# Minibinder designs against a bacterial leucine-rich repeat domain-containing protein

The target was a leucine-rich repeat domain-containing protein from bacteria.

Target sequence: MSDGAVPNIEQLVEKNVDGGGSLDLENRELGDEGVAQLSGLEKISQITTLILGDNEISDKGVAALCESPYVSQIRVLNLKSNKITAEGARLIAQSKNWSNLDQLVLKFNEIGEEGAKHLAKSVTLTNITTLDLFRNHIGAEGARAIKTSPQFKKLSRVRLD

Starting binder sequence: SVEKLTPAEVLEDIKQLLMFIVSAKTAEERKTYEKELQKYLKEQEPVNITEGRPKLYAEKAKDFLKQLKDAKTPAEVKKISDEIKKVIYEMDQ

In silico complex, binder last:
């Protein structure tokens, strides 16, 4: 059937969603285009846990996800080990899609000090209890911004550089 | 200073750094990740790598770092990388 082609995104979703609303698409070579296709699927409106680690996702893919009308119910977002920079962090921090998010995993990206400051100032990420920024090169000032943020009222588990 | 981690979190971090090593496109990029893994292990061992699976795989990771440092040919690096891939698979069990 697949003559060397990557399975279409809709089929990939159907094969990998579990009964609890978890969709694990780690290491599927999605790229920005795959995430954009995923972001346009109404079927993901039932997903509460979305795992997209190790998919070569840049800030472009993040933008598509942040603009999606189908992801506002997600409580766990795992974007570890991608190519997300300060701009992607800014998009996440400003998107209303994540106002109900509980856990945000961004470890092993390229967010930097400025990206950490964007996240720290977010008025929409106020419900997170877990923020994982390990190995994002956020530096002492980025770490201080996260630790002292008045916006993270529920934050109880945090990993910094 | 060093945050307490669960065994699963330590294993995931070690696995990820090993994956960066085997997927590096140049020797320079690979050596950068070797240094990152070495730093991670040094930082985490006193607090988070004291027993069990984290200690087992930390010791395997250190052995791979020594082998990579001592490797003199691309063929030797490839052989070591293939062994690292087997360990990565094993860690997912």
């Amino acid at each position: 059937m697949s003559d060397g082609a990557v399975p279409n995104i809709e089929q990939l979703v159907e094969k990998n969603v579990d009964g609890g609303g978890s969709l694990d698409l780690e290491n599927r070579e999605l790229g920005d285009e795959g995430v954009a296709q995923l972001s346009g699927l109404e079927k993901i409106s039932q997903i509460t846990t979305l795992i997209l680690g190790d998919n070569e996702i840049s800030d472009k893919g993040v933008a598509a996800l942040c603009e999606s009308p189908y992801v506002s119910q997600i409580r766990v977002l795992n974007l570890k080990s991608n190519k997300i920079t300060a701009e992607g962090a800014r998009l996440i921090a400003q998107s209303k899609n994540w106002s109900n998010l509980d856990q945000l995993v961004l470890k092993f990206n390229e967010i930097g000090e400025e990206g950490a400051k964007h996240l720290a100032k977010s008025v929409t990420l106020t419900n997170i209890t877990t923020l994982d920024l390990f190995r994002n090169h956020i530096g002492a000032e980025g770490a201080r911004a996260i630790k002292t943020s008045p916006q993270f009222k529920k934050l109880s588990r945090v990993r910094l550089d | 200073s060093v945050e307490k981690l669960t065994p699963a979190e330590v294993l995931e971090d070690i696995k990820q750094l090993l994956m960066f090593i085997v997927s590096a496109k140049t020797a320079e990029e690979r050596k950068t990740y070797e240094k990152e893994l070495q730093k991670y292990l040094k930082e985490q061992e006193p607090v988070n790598i004291t027993e069990g699976r984290p200690k087992l795989y930390a010791e395997k990771a250190k052995d791979f770092l020594k082998q990579l440092k001592d490797a003199k040919t691309p063929a030797e690096v490839k052989k070591i990388s293939d062994e690292i891939k087997k360990v990565i698979y094993e860690m997912d069990q």

Nothing here was measured: every structure was computed, and every effect on binding was judged from a prediction model's assessment of the interface.

1. The first design made the mutation D13Q in helix 1 of the binder. The starting design had no reliable placement on the target, so D13 had no assignable partners. The mutation was predicted to impair binding and was dropped. The variant could not be placed reliably either, leaving no contacts to explain the result.

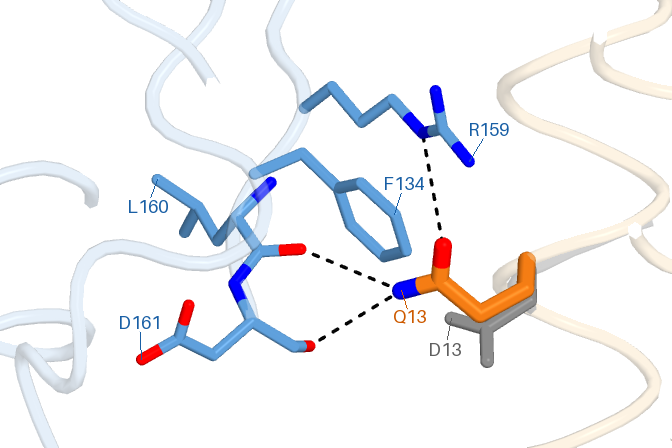
D13Q near target F134, R159, L160 and D161, with the old binder laid onto the new pose, the old side chain gray, the new one orange and target residues blue. Dashes in these pictures mark polar contacts in a single prediction; only those that persist from model to model count as bonds in the text.

2. K39R exchanged one positive side chain for another in helix 2 of the starting design, where K39 had no established contacts. Predicted binding was essentially unchanged. The binder's position remained uncertain, and K39 was kept.

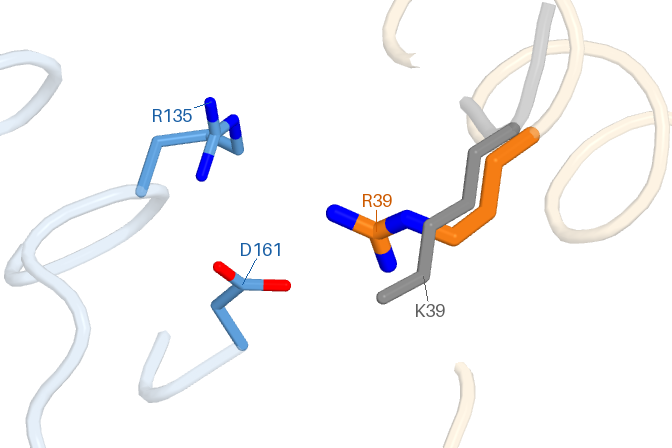
K39R, shown with target R135 and D161.

3. F20W enlarged an aromatic residue in helix 1 whose partners were likewise unknown. The calculation rated it about level with the starting design. The bigger ring did not settle the binder on the target, and it was not carried forward.

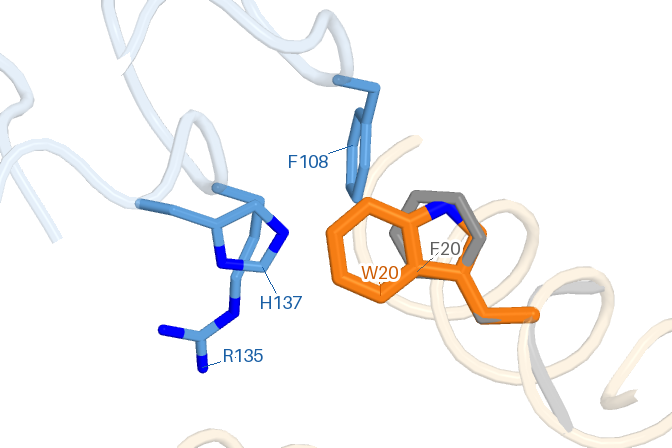
F20W near target F108, R135 and H137, with the old binder laid onto the new pose.

4. E9L put a hydrophobic side chain in place of a helix 1 glutamate with no defined contacts. The calculation disfavored it, so E9 stayed. Without a dependable complex for either design, the cause could not be traced.

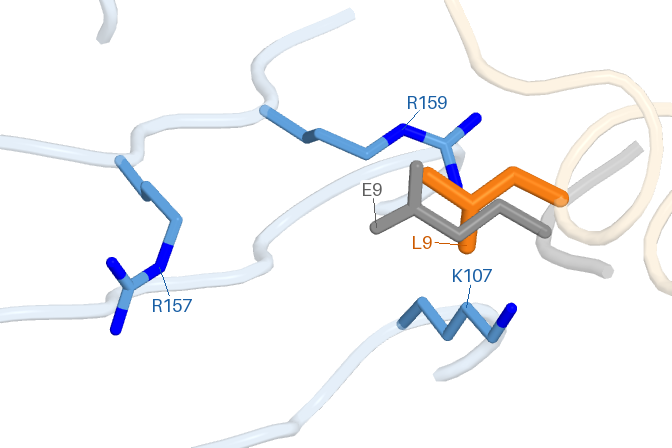
E9L, shown with target K107, R157 and R159.

5. D13E lengthened binder D13, still without known partners, by one methylene group. This was predicted to impair binding and was set aside. No trustworthy pose emerged, but because the charge was preserved, the result suggested that side-chain length mattered here.

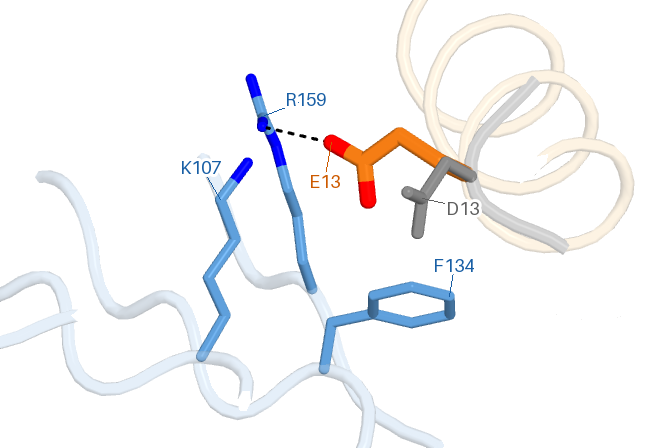
D13E near target K107, F134 and R159, with the old binder laid onto the new pose.

6. E36N replaced a helix 2 glutamate, whose contacts were undetermined, with a shorter, neutral amide. The design was disfavored relative to the start, and E36 was retained. The docking stayed ambiguous and offered no explanation.

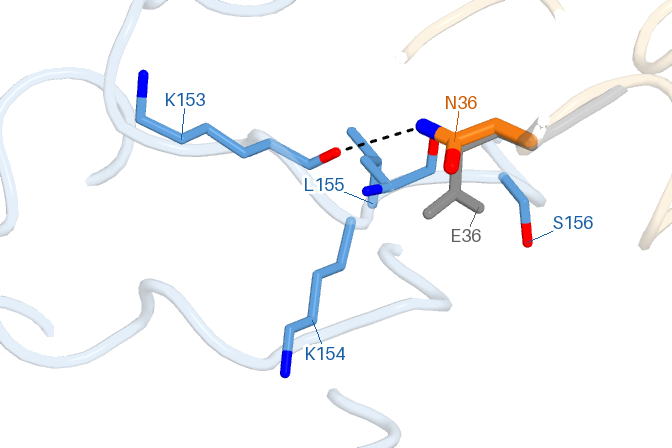
E36N near target K153, K154, L155 and S156, with the old binder laid onto the new pose.

7. Q16H + K39E introduced a histidine in helix 1 and reversed a charge in helix 2, at positions with no established partners. Together they were predicted to impair binding. The placement was again unreliable, and the effects of the two mutations could not be separated. The start remained the best design so far.

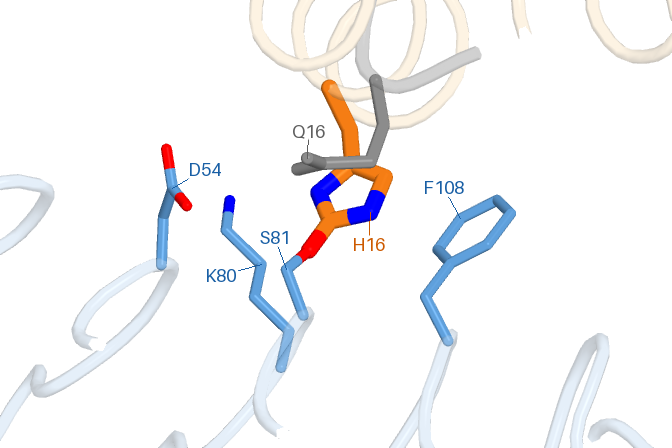
Q16H, shown with target D54, K80, S81 and F108.

8. L17Y exchanged a helix 1 leucine with no assignable contacts for tyrosine. It was predicted to improve binding greatly. The binder now adopted a well-defined pose, with Y17 lying against target F108 and F134. A broad aromatic ring probably covered these two phenylalanines better than the branched leucine could, anchoring the helix. This became the best design so far, and L17Y was carried forward.

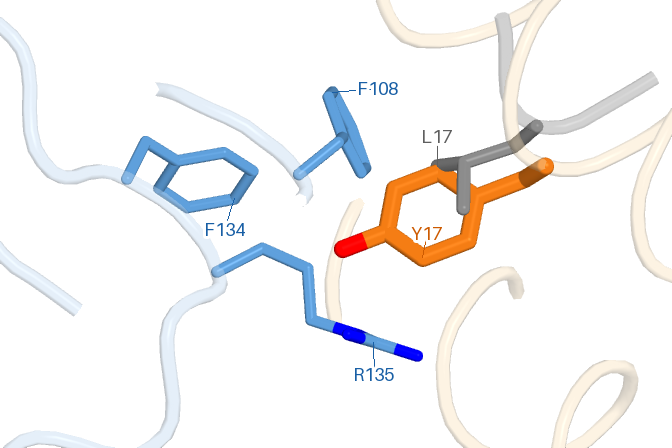
L17Y, shown with target F108, F134 and R135.

9. E36M was made in the L17Y design, where E36 of helix 2 formed a salt bridge with target R135. The calculation strongly disfavored it, and it was dropped. The variant no longer had a reliable pose. Methionine has a similar reach to glutamate but no charge, so loss of the pairing with arginine was the likely cause.

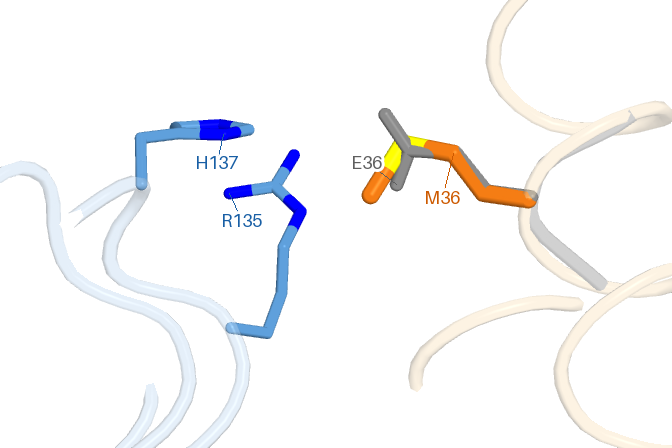
E36M near target R135 and H137, with the variant laid onto the earlier design's pose.

10. D13V altered a helix 1 aspartate that, in the best design so far, formed salt bridges with target K107 and R159 and rested against target F108. Binding was predicted to be severely impaired, and D13 was kept. The binder's placement became uncertain. Valine could offer a nonpolar surface to the phenylalanine but no charge to the two basic residues, and its branching suits helices poorly, so both properties may have counted against it.

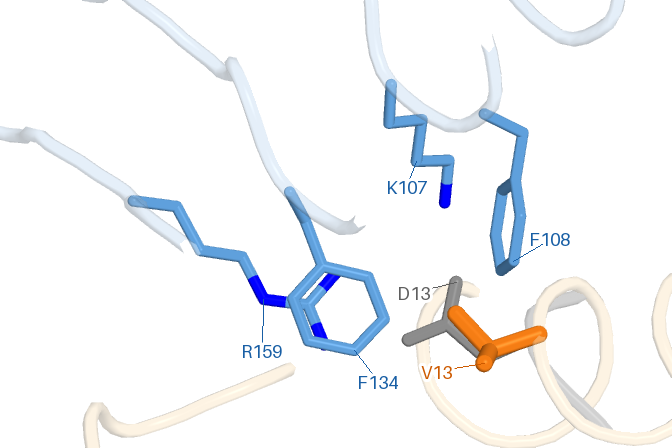
D13V near target K107, F108, F134 and R159, with the variant laid onto the earlier design's pose.

11. Y17V + Y40L made two binder tyrosines aliphatic. Y17 in helix 1 had contacted target F108 and F134, while Y40 in helix 2 had also leaned on F134. The pair was heavily disfavored and was discarded. No dependable pose remained, plausibly because the smaller side chains could not cover the target's aromatic patch. The share of each mutation in the loss was unknown.

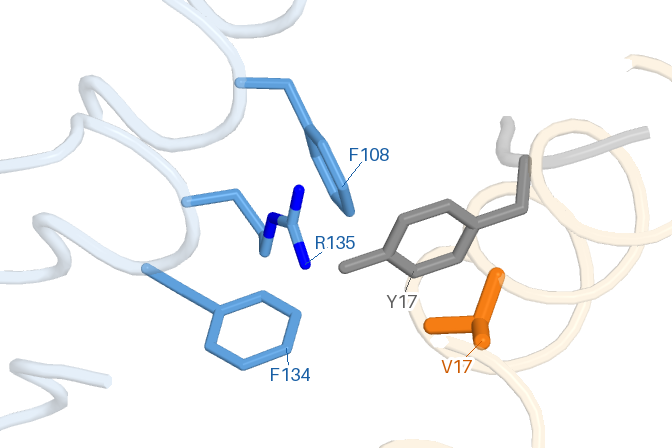
Y17V, shown with target F108, F134 and R135.

12. Y17N changed only the tyrosine lying across target F108 and F134, replacing it with a small polar residue. It was predicted to impair binding sharply, so Y17 stayed. The defined pose was lost even with binder Y40 present. Taken with the leucine and valine designs, this suggested that position 17 needed a large aromatic surface.

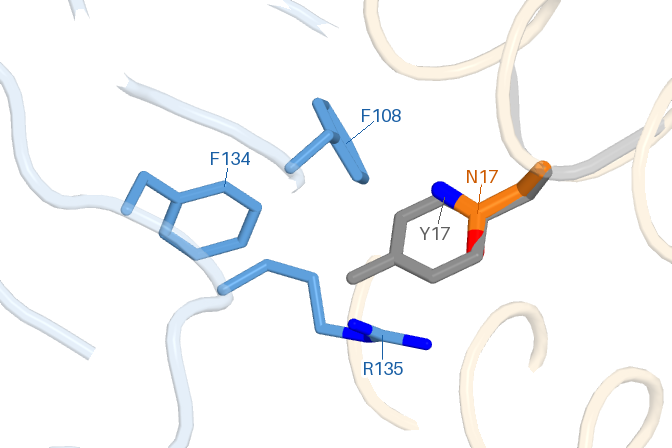
Y17N near target F108, F134 and R135, with the variant laid onto the earlier design's pose.

13. E12Q neutralized a helix 1 glutamate that formed salt bridges with target K80 and K107. The calculation disfavored it by a wide margin, and it was not kept. The variant could not be placed with confidence. Glutamine is nearly the same size and shape as glutamate, which pointed to the negative charge as the feature the two lysines required.

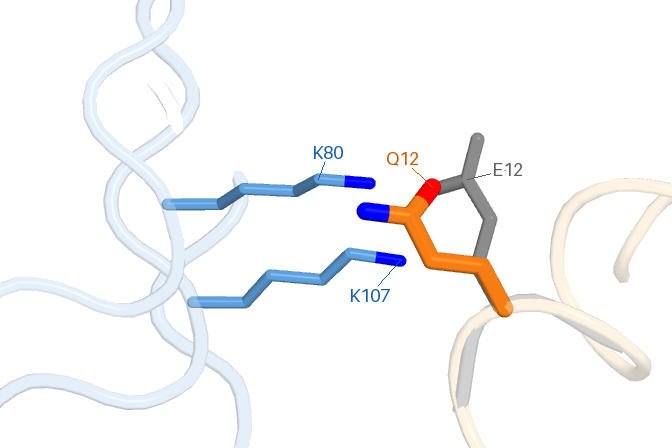
E12Q near target K80 and K107, with the variant laid onto the earlier design's pose.

14. E3Y changed the loop near the binder's N terminus, where E3 formed a salt bridge with target R157. Predicted binding stayed about the same. Y3 gave up that pairing and lay against target V158 and R159 in the same strand, so the new packing may have roughly offset the lost charge interaction. The L17Y design remained the best design so far.

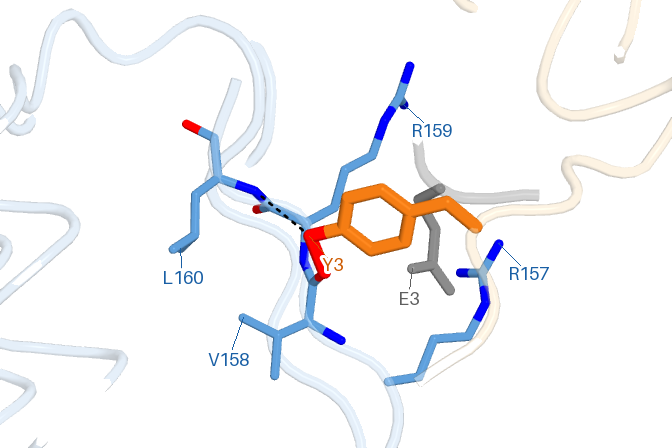
E3Y, shown with target R157, V158, R159 and L160.

15. E9A trimmed a helix 1 glutamate, also paired with target R157, to a methyl group. A large impairment of binding was predicted, and E9 was retained. The binder lost its settled position. Alanine is well suited to helices, so the missing salt bridge was a likelier cause than damage to the fold. Of the two acids reaching this arginine, the one on the helix appeared harder to replace.

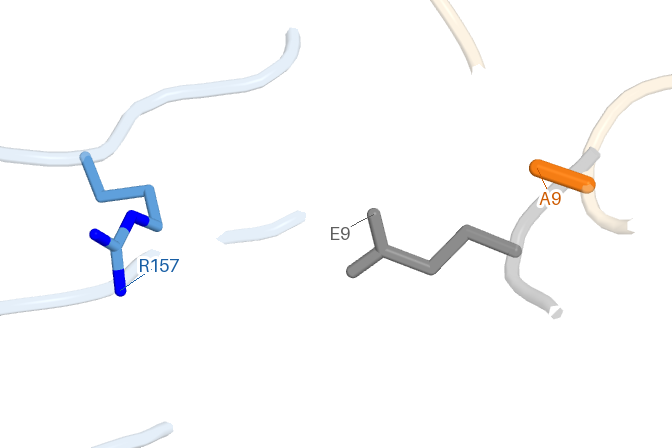
E9A, shown with target R157.

16. E12D + Q16R changed two residues one turn apart in helix 1. E12 had paired with target K80 and K107, while Q16 had hydrogen-bonded to target S81 and touched target F108. The calculation favored the combination. D12 kept both salt bridges and packed against K80, although it sat near the like charge of target E26. R16 kept the glutamine's contacts, added packing against S81 and formed a salt bridge with target D54. That new charge pair was a plausible source of the gain, but neither mutation was tested alone. Both joined L17Y in the best design so far.

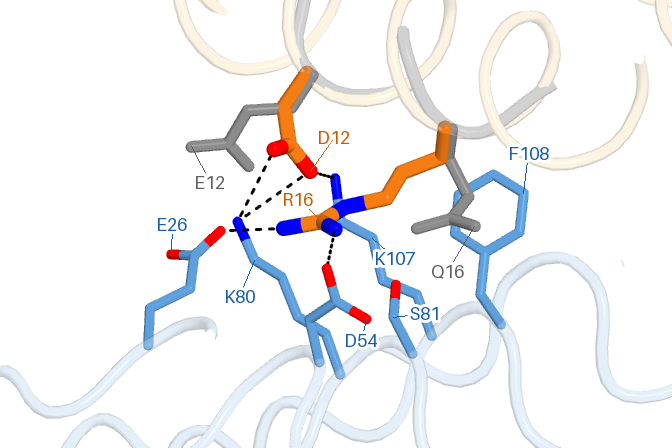
E12D + Q16R, shown with target E26, D54, K80, S81, K107 and F108.

17. K4L + E36Q removed two binder charges. K4, in the N-terminal loop, had made a backbone hydrogen bond to target R157, and E36 had paired with target R135. The design was predicted to impair binding severely and was dropped. L4 preserved the backbone bond, whereas Q36 only grazed R135. Elsewhere, binder K15 gained a salt bridge with target E26 and binder Y17 a hydrogen bond to target R135, while binder D13 lost its packing against target F108. Loss of the acid at position 36 was the likeliest cause, consistent with E36N and E36M, though a contribution from K4L could not be excluded.

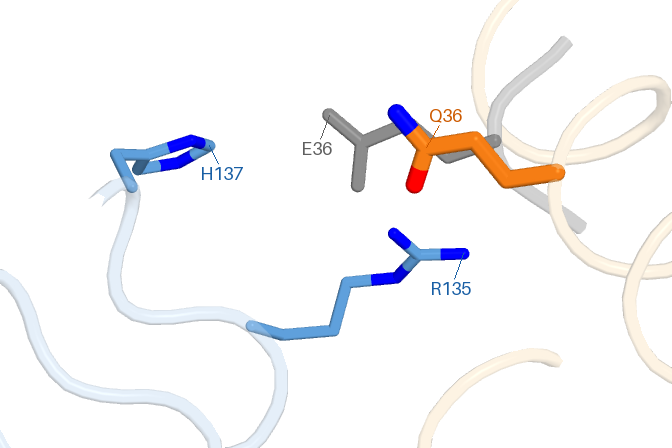
E36Q, shown with target R135 and H137.

18. S23R placed a long, positive side chain farther along helix 1, where serine had made no consistent contact with the target. It was predicted to improve binding and was kept. R23 formed a salt bridge with target D54. Binder K15 also gained one with target E26, and binder R16 came to rest against target K80. Arginine probably spanned a gap that serine could not, extending the interface, and the neighboring adjustments may have helped.

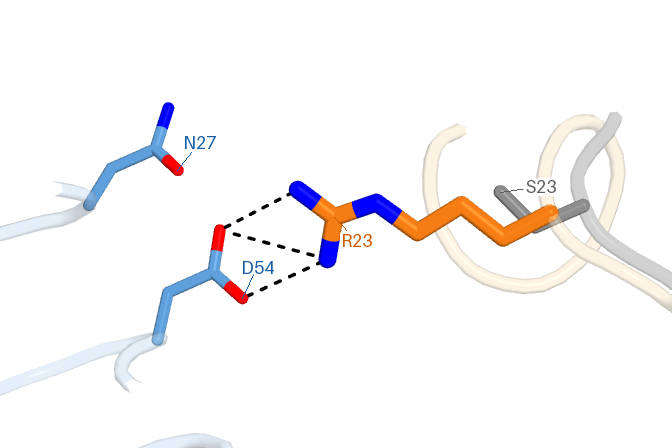
S23R, shown with target N27 and D54.

The best design overall carried E12D + Q16R + L17Y + S23R. It had a confidently modelled interface and was predicted to bind far better than the start.

Final binder sequence: SVEKLTPAEVLDDIKRYLMFIVRAKTAEERKTYEKELQKYLKEQEPVNITEGRPKLYAEKAKDFLKQLKDAKTPAEVKKISDEIKKVIYEMDQ

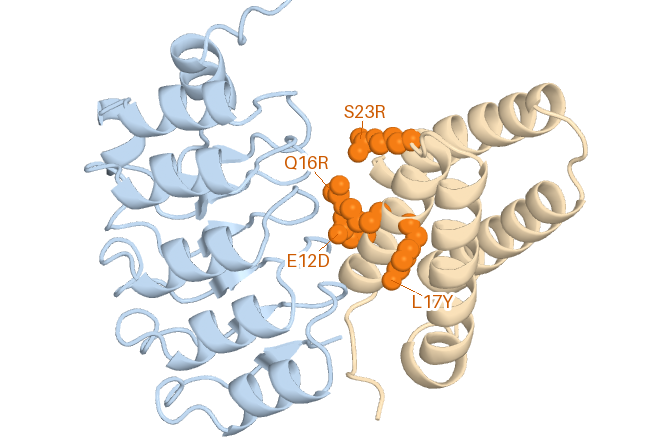
The whole final complex, with the target pale blue, the binder pale orange and the side chains that differ from the start shown as orange spheres.

Against this target, the predictions favored an aromatic center surrounded by complementary charges, presented mostly by helix 1. Binder Y17 covered target F108 and F134, flanked by binder F20 on F108 and binder Y40 on F134. Tyrosine at position 17 was enough to give the starting binder a defined pose, while designs with leucine, valine or asparagine there had none.

Around that center, the calculation favored acids facing the target's basic residues: binder position 12 toward K80 and K107, 13 toward K107 and R159, 9 toward R157, and 36 toward R135. Either acid made the salt bridges at position 12, whereas aspartate was preferred at 13, in a comparison made before the pose was defined. Toward the target's acidic loop residues, the predictions favored long, positive side chains. Binder R16, introduced together with D12, paired with target E26 and D54 in the final complex, while binder R23 reached D54 and binder K15 reached E26.

The changes to avoid, according to the predictions, were shrinking the aromatic residue at binder position 17 and removing the charge at 9, 12, 13 or 36, even with an amide of similar size. The binder's loop position 3 was more tolerant, trading a salt bridge for packing with little change in predicted binding.